User: The target is a bacterial sulfurtransferase TusA family protein.

Target sequence: MDVKEDHLLDARGLKCPMPSVKTALALEQLESGGIVKVIIDDPVSRNDLPQWVKGNGHHVLGIEEKDDCVEVYVKKGGG

Starting binder: SEEFIEEFLSFLSEEDGEESKKRFKVKGVTIYAEKKGNYYIIYTEDGKVLASIPRDLDPDEAREAIALLIILAFRLARRR

Backbone model:
């Protein structure tokens, strides 16, 4: 993905709900339009995080599958 | 702050099943925890859902989640 994130959140090793909670905290520190790249390897969080992002008025810009993890690019909504 | 986390964790892990909803007040911010099936739904006074905590979440992970949720709730309250 050719998107430069404003913040990298490495959430590997964390299980639901930690990736979404930490993403929420990172987003609160950014202005609307700010981008967080979230790295997860928990199978449950692969579904939970995108759903949480959309349910909270933010945007999933893209998801990149890697060998041992998934990278989710989250854009902060207007709020 | 650590005392509030322990009280919150104690409710999530040891509370009787009859109390389905609990209100916590931390530094002037109100947070609710409500039992919904296999999860506790954590939300603010105005109904904004902060997270869903699995009822069987490991205590150390629950402690960290609660600490972060309190911080998040505090930041949201100050922004408004």
């Amino acid at each position: 993905m050719d998107v430069k994130e404003d913040h990298l959140l490495d959430a590997r090793g964390l299980k639901c709900p930690m990736p979404s909670v930490k993403t929420a905290l990172a987003l609160e520190q950014l202005e609307s339009g700010g981008i967080v790249k979230v790295i997860i390897d928990d199978p449950v969080s692969r579904n939970d995080l995108p759903q949480w992002v959309k349910g909270n008025g933010h945007h999933v810009l893209g998801i990149e599958e890697k060998d041992d993890c998934v990278e989710v690019y989250v854009k902060k909504g207007g709020g | 702050s650590e005392e509030f986390i322990e009280e919150f964790l104690s409710f999530l892990s040891e509370e009787d099943g009859e109390e389905s909803k609990k209100r916590f007040k931390v530094k002037g911010v109100t947070i609710y925890a409500e039992k919904k099936g296999n999860y506790y739904i954590i939300y603010t006074e105005d109904g904004k859902v902060l997270a869903s905590i699995p009822r069987d979440l490991d205590p150390d992970e629950a402690r960290e989640a609660i600490a972060l949720l309190i911080i998040l709730a505090f930041r949201l309250a100050r922004r408004r």

Reply: The structures and binding changes here are all computational predictions, not measurements.

User: Leu72, on the binder's second helix, packs against the target's Ala24 and Leu25. Does L72F improve predicted affinity?

Reply: No, predicted affinity drops, and the variant has no reliable docked arrangement. A rigid aromatic ring may fit this nonpolar patch less well than leucine does.

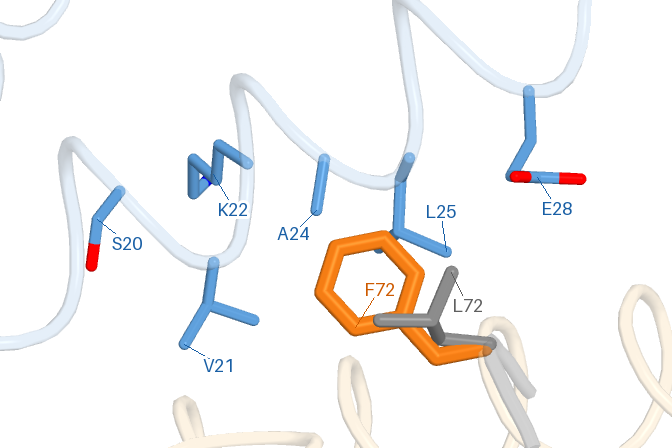
L72F overlaid on the earlier pose near Ala24 and Leu25, with the old side chain gray, the new one orange and target residues blue. These views use one predicted model apiece and draw its polar contacts as dashes; only those that persist from model to model count as bonds in the text.

User: One turn along, the binder's Leu76 rests against the target's Glu28. Is L76I harmful or helpful?

Reply: Neither, apparently: modelled binding is about the same. Ile76 only grazes Glu28, so close packing here may matter little. The starting design remains the current lead.

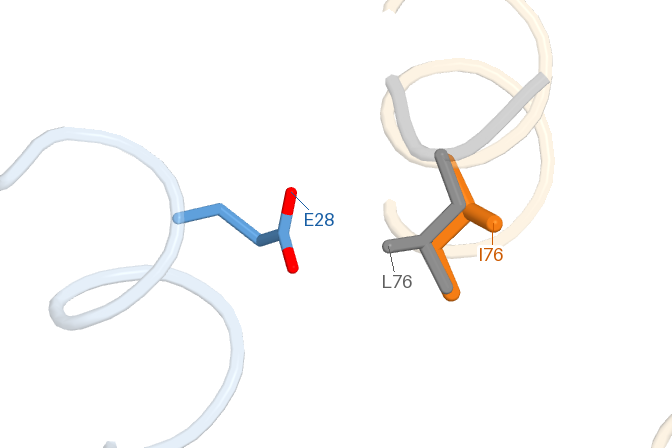
L76I beside the target's Glu28.

User: Leu68, on the same helix, contacts the target's Met18, Val21, Lys22 and Leu25. True or false: with L68Y, the binder is predicted to bind less well than the current lead.

Reply: True, it is expected to bind less well, so Leu68 stays. The variant cannot be placed with confidence. Surrounded by target side chains, this position probably has little room for tyrosine's ring and hydroxyl.

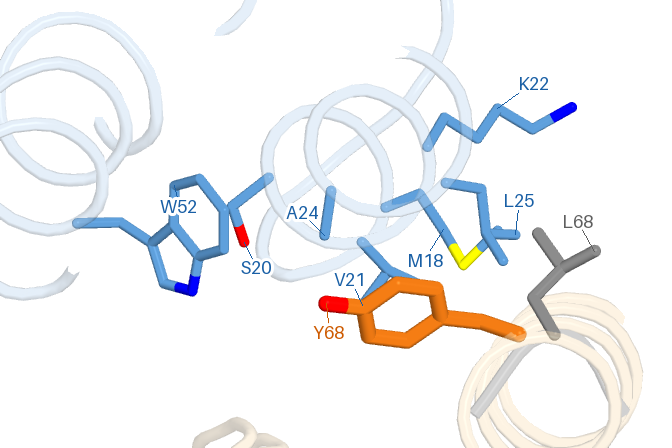
L68Y overlaid on the earlier pose, among the target's Met18, Val21, Lys22 and Leu25.

User: Back at Leu72, against the target's Ala24 and Leu25, does L72Q improve predicted affinity?

Reply: No, computed affinity falls, again without a dependable pose. Glutamine is near leucine in size, but its amide needs hydrogen-bond partners that those two side chains cannot supply.

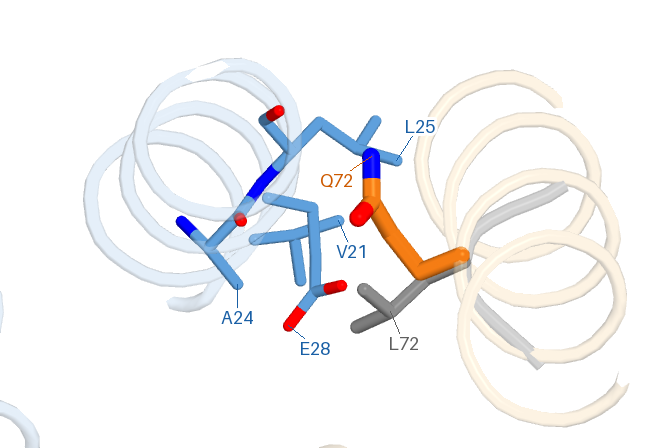
L72Q overlaid on the earlier pose, facing the target's Ala24 and Leu25.

User: Is L72M, at that same contact with Ala24 and Leu25, harmful or helpful?

Reply: Harmful, apparently: predicted binding weakens and the placement is uncertain. Methionine is nonpolar, so hydrophobicity alone seems insufficient. The patch may prefer leucine's compact, forked shape, and Leu72 is retained.

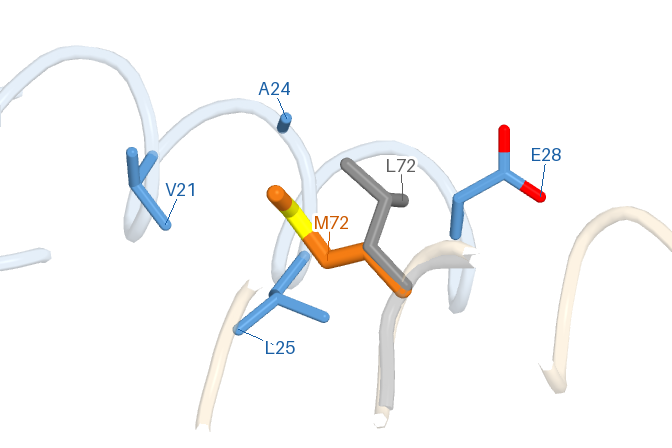
L72M overlaid on the earlier pose, near the target's Val21, Ala24 and Leu25.

User: Ser52, on the binder's fourth strand, just brushes the target's Pro17. True or false: S52R leaves predicted binding weaker than the current lead's.

Reply: False; it is predicted to bind better. Arg52 forms a salt bridge with the target's Asp48 and a hydrogen bond to its Gln51. The long, positively charged side chain likely helps by reaching polar partners that serine cannot. This variant becomes the current lead.

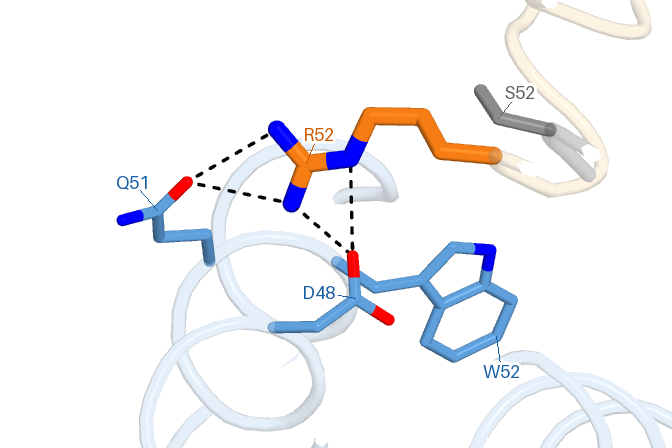
S52R with the target's Asp48, Gln51 and Trp52.

User: In the current lead, the second helix's Glu61 only skims the target's Lys15, while Ala65 packs on its Pro17. Do E61A and A65V together improve predicted affinity?

Reply: No, predicted affinity drops, and the binder shifts. Ala61 packs on the target's Met18, and Val65 lightly touches Met18 and Val21. The binder's Pro54 and Leu68 gain packing on Pro17 and Ala24 respectively, and its Glu64 pairs with Lys22.

However, Arg52 loses its salt bridge, and the binder's Val49 and Leu50 lose backbone hydrogen bonds to the target's Asn56 and Trp52. Valine's extra bulk may force the move, but the two edits cannot be judged separately. Neither is kept.

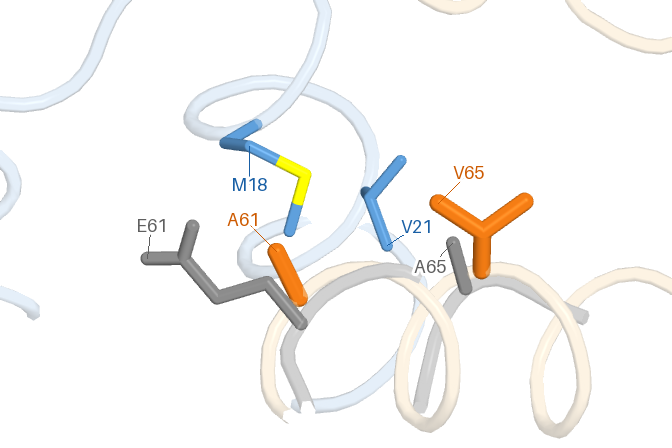
E61A and A65V near the target's Met18 and Val21, with the old binder overlaid on the new pose.

User: Glu45 lies in a binder loop and has no lasting contact with the target. Is E45P harmful or helpful?

Reply: Neither, apparently: computed binding holds steady. Pro45 makes no lasting contact either, and the loop seems to tolerate its restricted backbone. The current lead keeps Glu45.

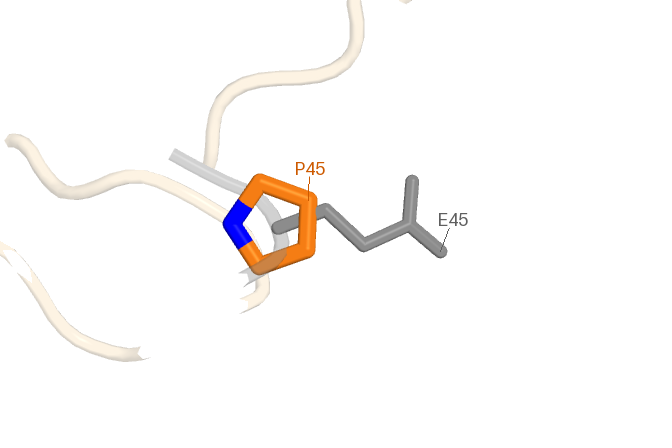
E45P, with no target residue close enough to be drawn.

User: Leu69, on the second helix, packs against the target's Val21. True or false: with L69S, predicted binding falls below the current lead's.

Reply: True, modelled binding is weaker, so the edit is dropped. Ser69 hardly reaches Val21, and the backbone hydrogen bond from the binder's Leu50 to the target's Trp52 disappears. A small polar residue probably leaves a gap that loosens the neighbouring interface too.

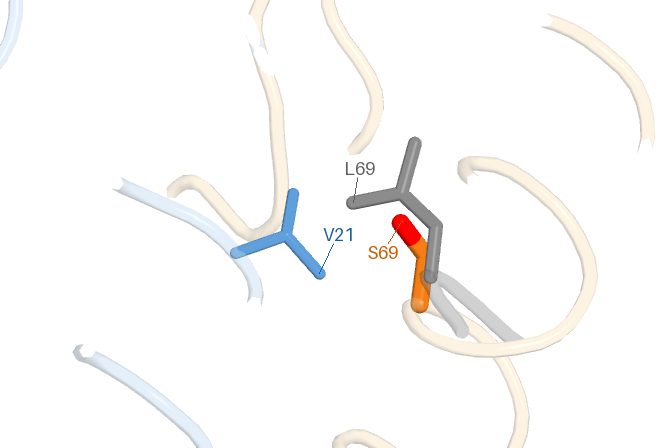
L69S beside the target's Val21.

User: The binder's Arg52 engages the target's Asp48 and Gln51, and Leu69 meets its Val21. Does combining R52S with L69M improve predicted affinity?

Reply: No, expected affinity declines, and both edits are discarded. Met69 still packs on Val21, but Ser52 merely brushes the target's Cys16 and Pro17. Losing arginine's polar contacts is a plausible cause, though methionine's share is unknown.

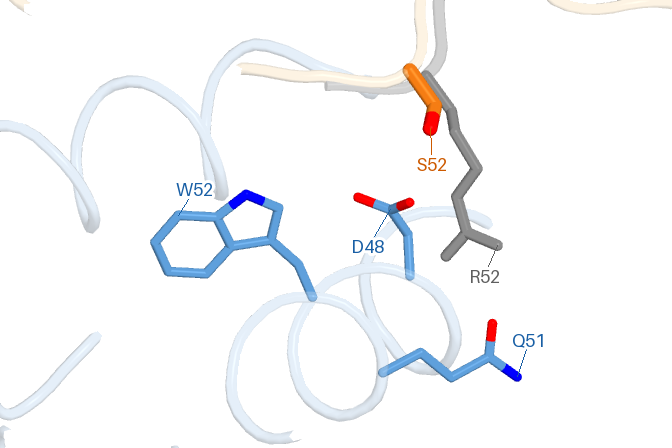
R52S, one edit of the pair, with the target's Asp48, Gln51 and Trp52.

User: Again Arg52 starts out bonded to the target's Asp48 and Gln51, with Ala65 against its Pro17. Is R52Y plus A65S harmful or helpful?

Reply: Very harmful, apparently: predicted binding is far weaker, and no trustworthy pose emerges. Tyrosine cannot form the salt bridge, and serine brings a hydroxyl to a nonpolar contact. Either or both could be responsible, and neither carries forward.

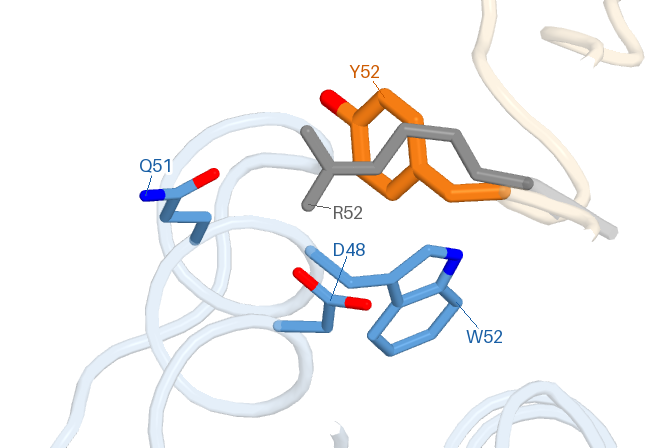
R52Y, one edit of the pair, near the target's Asp48, Gln51 and Trp52.

User: Leu50, on the binder's fourth strand, makes a backbone hydrogen bond to the target's Trp52. True or false: L50F is predicted to bind less well than the current lead.

Reply: True, and the predicted loss is large, leaving no convincing docked structure. Phenylalanine has the same backbone, so that bond alone doesn't explain the result. The larger ring might disturb how the strand sits. Leu50 stays.

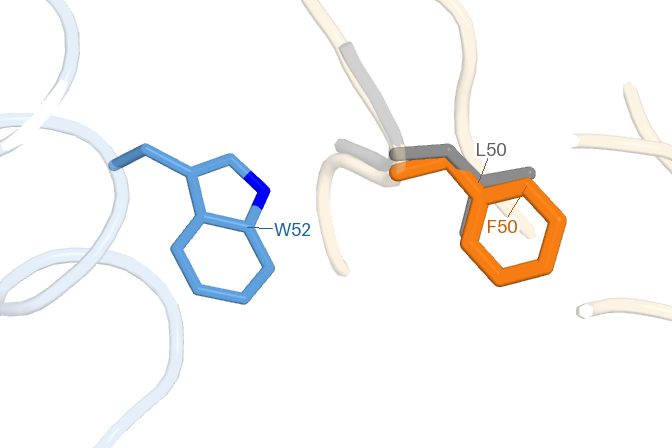
L50F next to the target's Trp52.

User: The binder's Ala65 sits on the target's Pro17, and Leu72 on its Ala24 and Leu25. Do A65F and L72W together improve predicted affinity?

Reply: No, computed affinity drops sharply, and the binder's position is unresolved. Two large rings probably crowd a closely fitting helix face. That agrees with the other substitutions at position 72, though it doesn't show which edit costs more here. The current lead is unchanged.

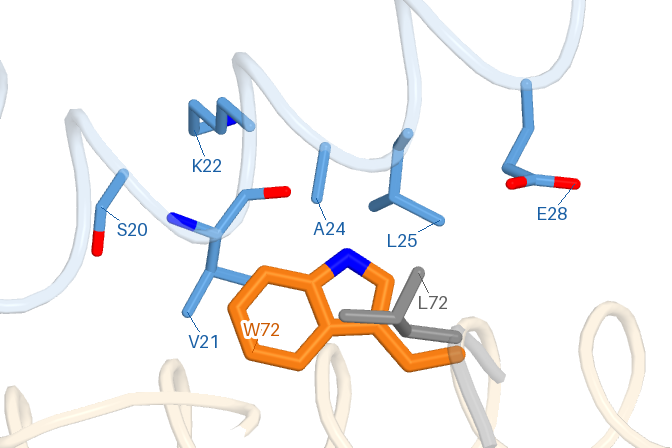
L72W, one edit of the pair, overlaid on the earlier pose near the target's Val21, Ala24 and Leu25.

User: Tyr39, on the binder's third strand, lightly touches the target's Cys16 and Val44, and Glu61 skims its Lys15. Is Y39W with E61T harmful or helpful?

Reply: Helpful, apparently: modelled binding strengthens. Trp39 packs against Cys16 and Val44, while Thr61 just grazes the target's Met18. Tryptophan's broader ring may cover nonpolar surface that tyrosine scarcely reaches, but neither edit is tested alone, so the gain belongs to the pair. Both join Arg52 in the current lead.

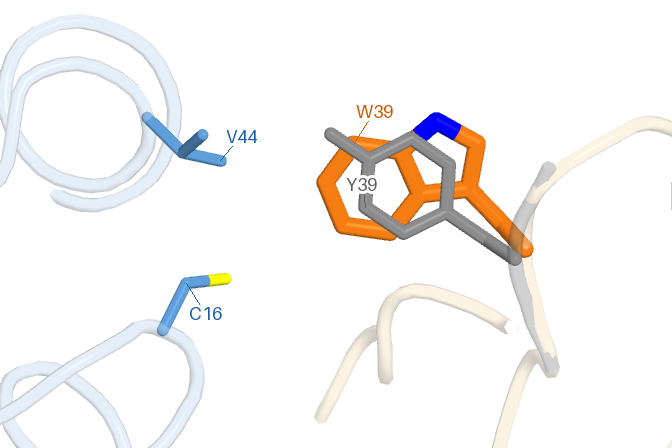
Y39W, one edit of the pair, with the target's Cys16 and Val44.

User: Leu69 still packs on the target's Val21. True or false: with L69I, the binder is predicted to bind less well than the current lead.

Reply: False; predicted binding improves, and Ile69 enters the current lead. It packs on Val21 too, so the contacts don't explain the gain. Branching closer to the backbone may give a snugger fit while keeping the nonpolar bulk that serine lacks.

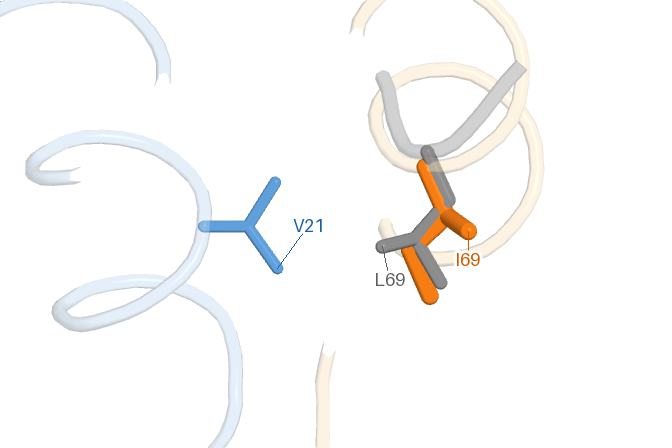
L69I against the target's Val21.

User: Arg52 has its salt bridge to the target's Asp48 and hydrogen bond to Gln51. Does R52M improve predicted affinity?

Reply: No, predicted affinity falls a long way, so Arg52 stays. Met52 packs against Asp48 but makes neither polar interaction. With only this residue changed, the result suggests that length is not enough and that arginine's charged, hydrogen-bonding tip matters.

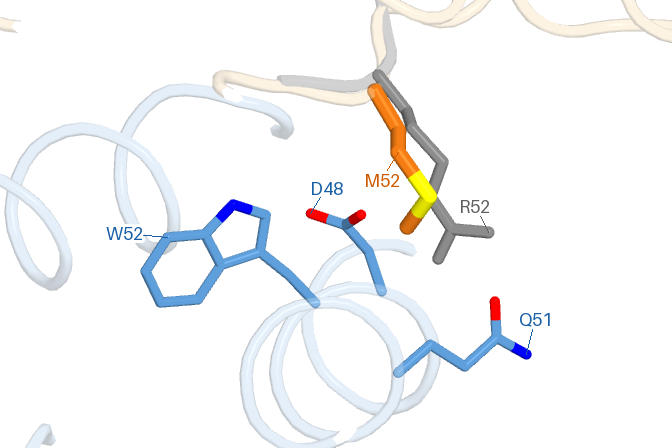
R52M near the target's Asp48, Gln51 and Trp52.

User: Which design comes out best overall?

Reply: The one carrying Y39W, S52R, E61T and L69I. It is predicted to bind far better than the starting design, with a confidently modelled interface.

Its sequence: SEEFIEEFLSFLSEEDGEESKKRFKVKGVTIYAEKKGNWYIIYTEDGKVLARIPRDLDPDTAREAIALIIILAFRLARRR

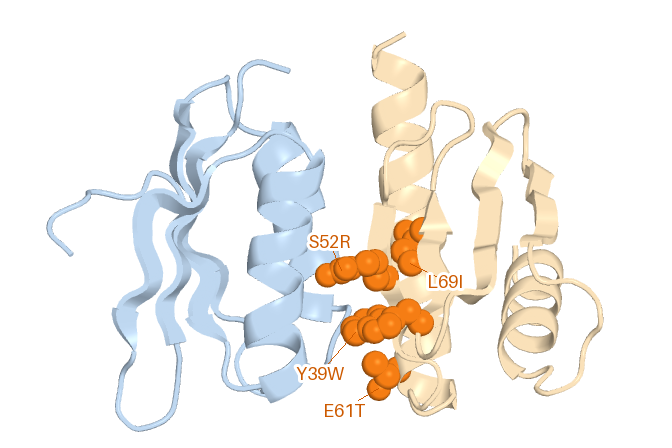
The whole final complex, with the target pale blue, the binder pale orange and side chains that differ from the start as orange spheres.

User: What does this target want from a binder?

Reply: The predictions favor a closely fitting aliphatic helix face: Leu68 among the target's Met18, Val21, Lys22 and Leu25, Ile69 on Val21, and Leu72 on Ala24 and Leu25. Small Ala65 suits the contact with Pro17, although it is only ever changed alongside another residue. Farther along, the binder's Arg79 pairs with the target's Glu28, an interaction no edit tests.

On the strands, they favor arginine at binder position 52, reaching the target's Asp48 and Gln51. The backbone of the binder's Val49 and Leu50 hydrogen-bonds to the target's Trp52, and Val49 also to its Asn56. Trp39 covers the target's Cys16 and Val44, and is favored together with Thr61.

Binder positions 45 and 76 tolerate the edits tried. The predictions argue against aromatic rings at 50, 68 and 72, glutamine or methionine at 72, a small polar residue at 69, and giving up the positive charge at 52.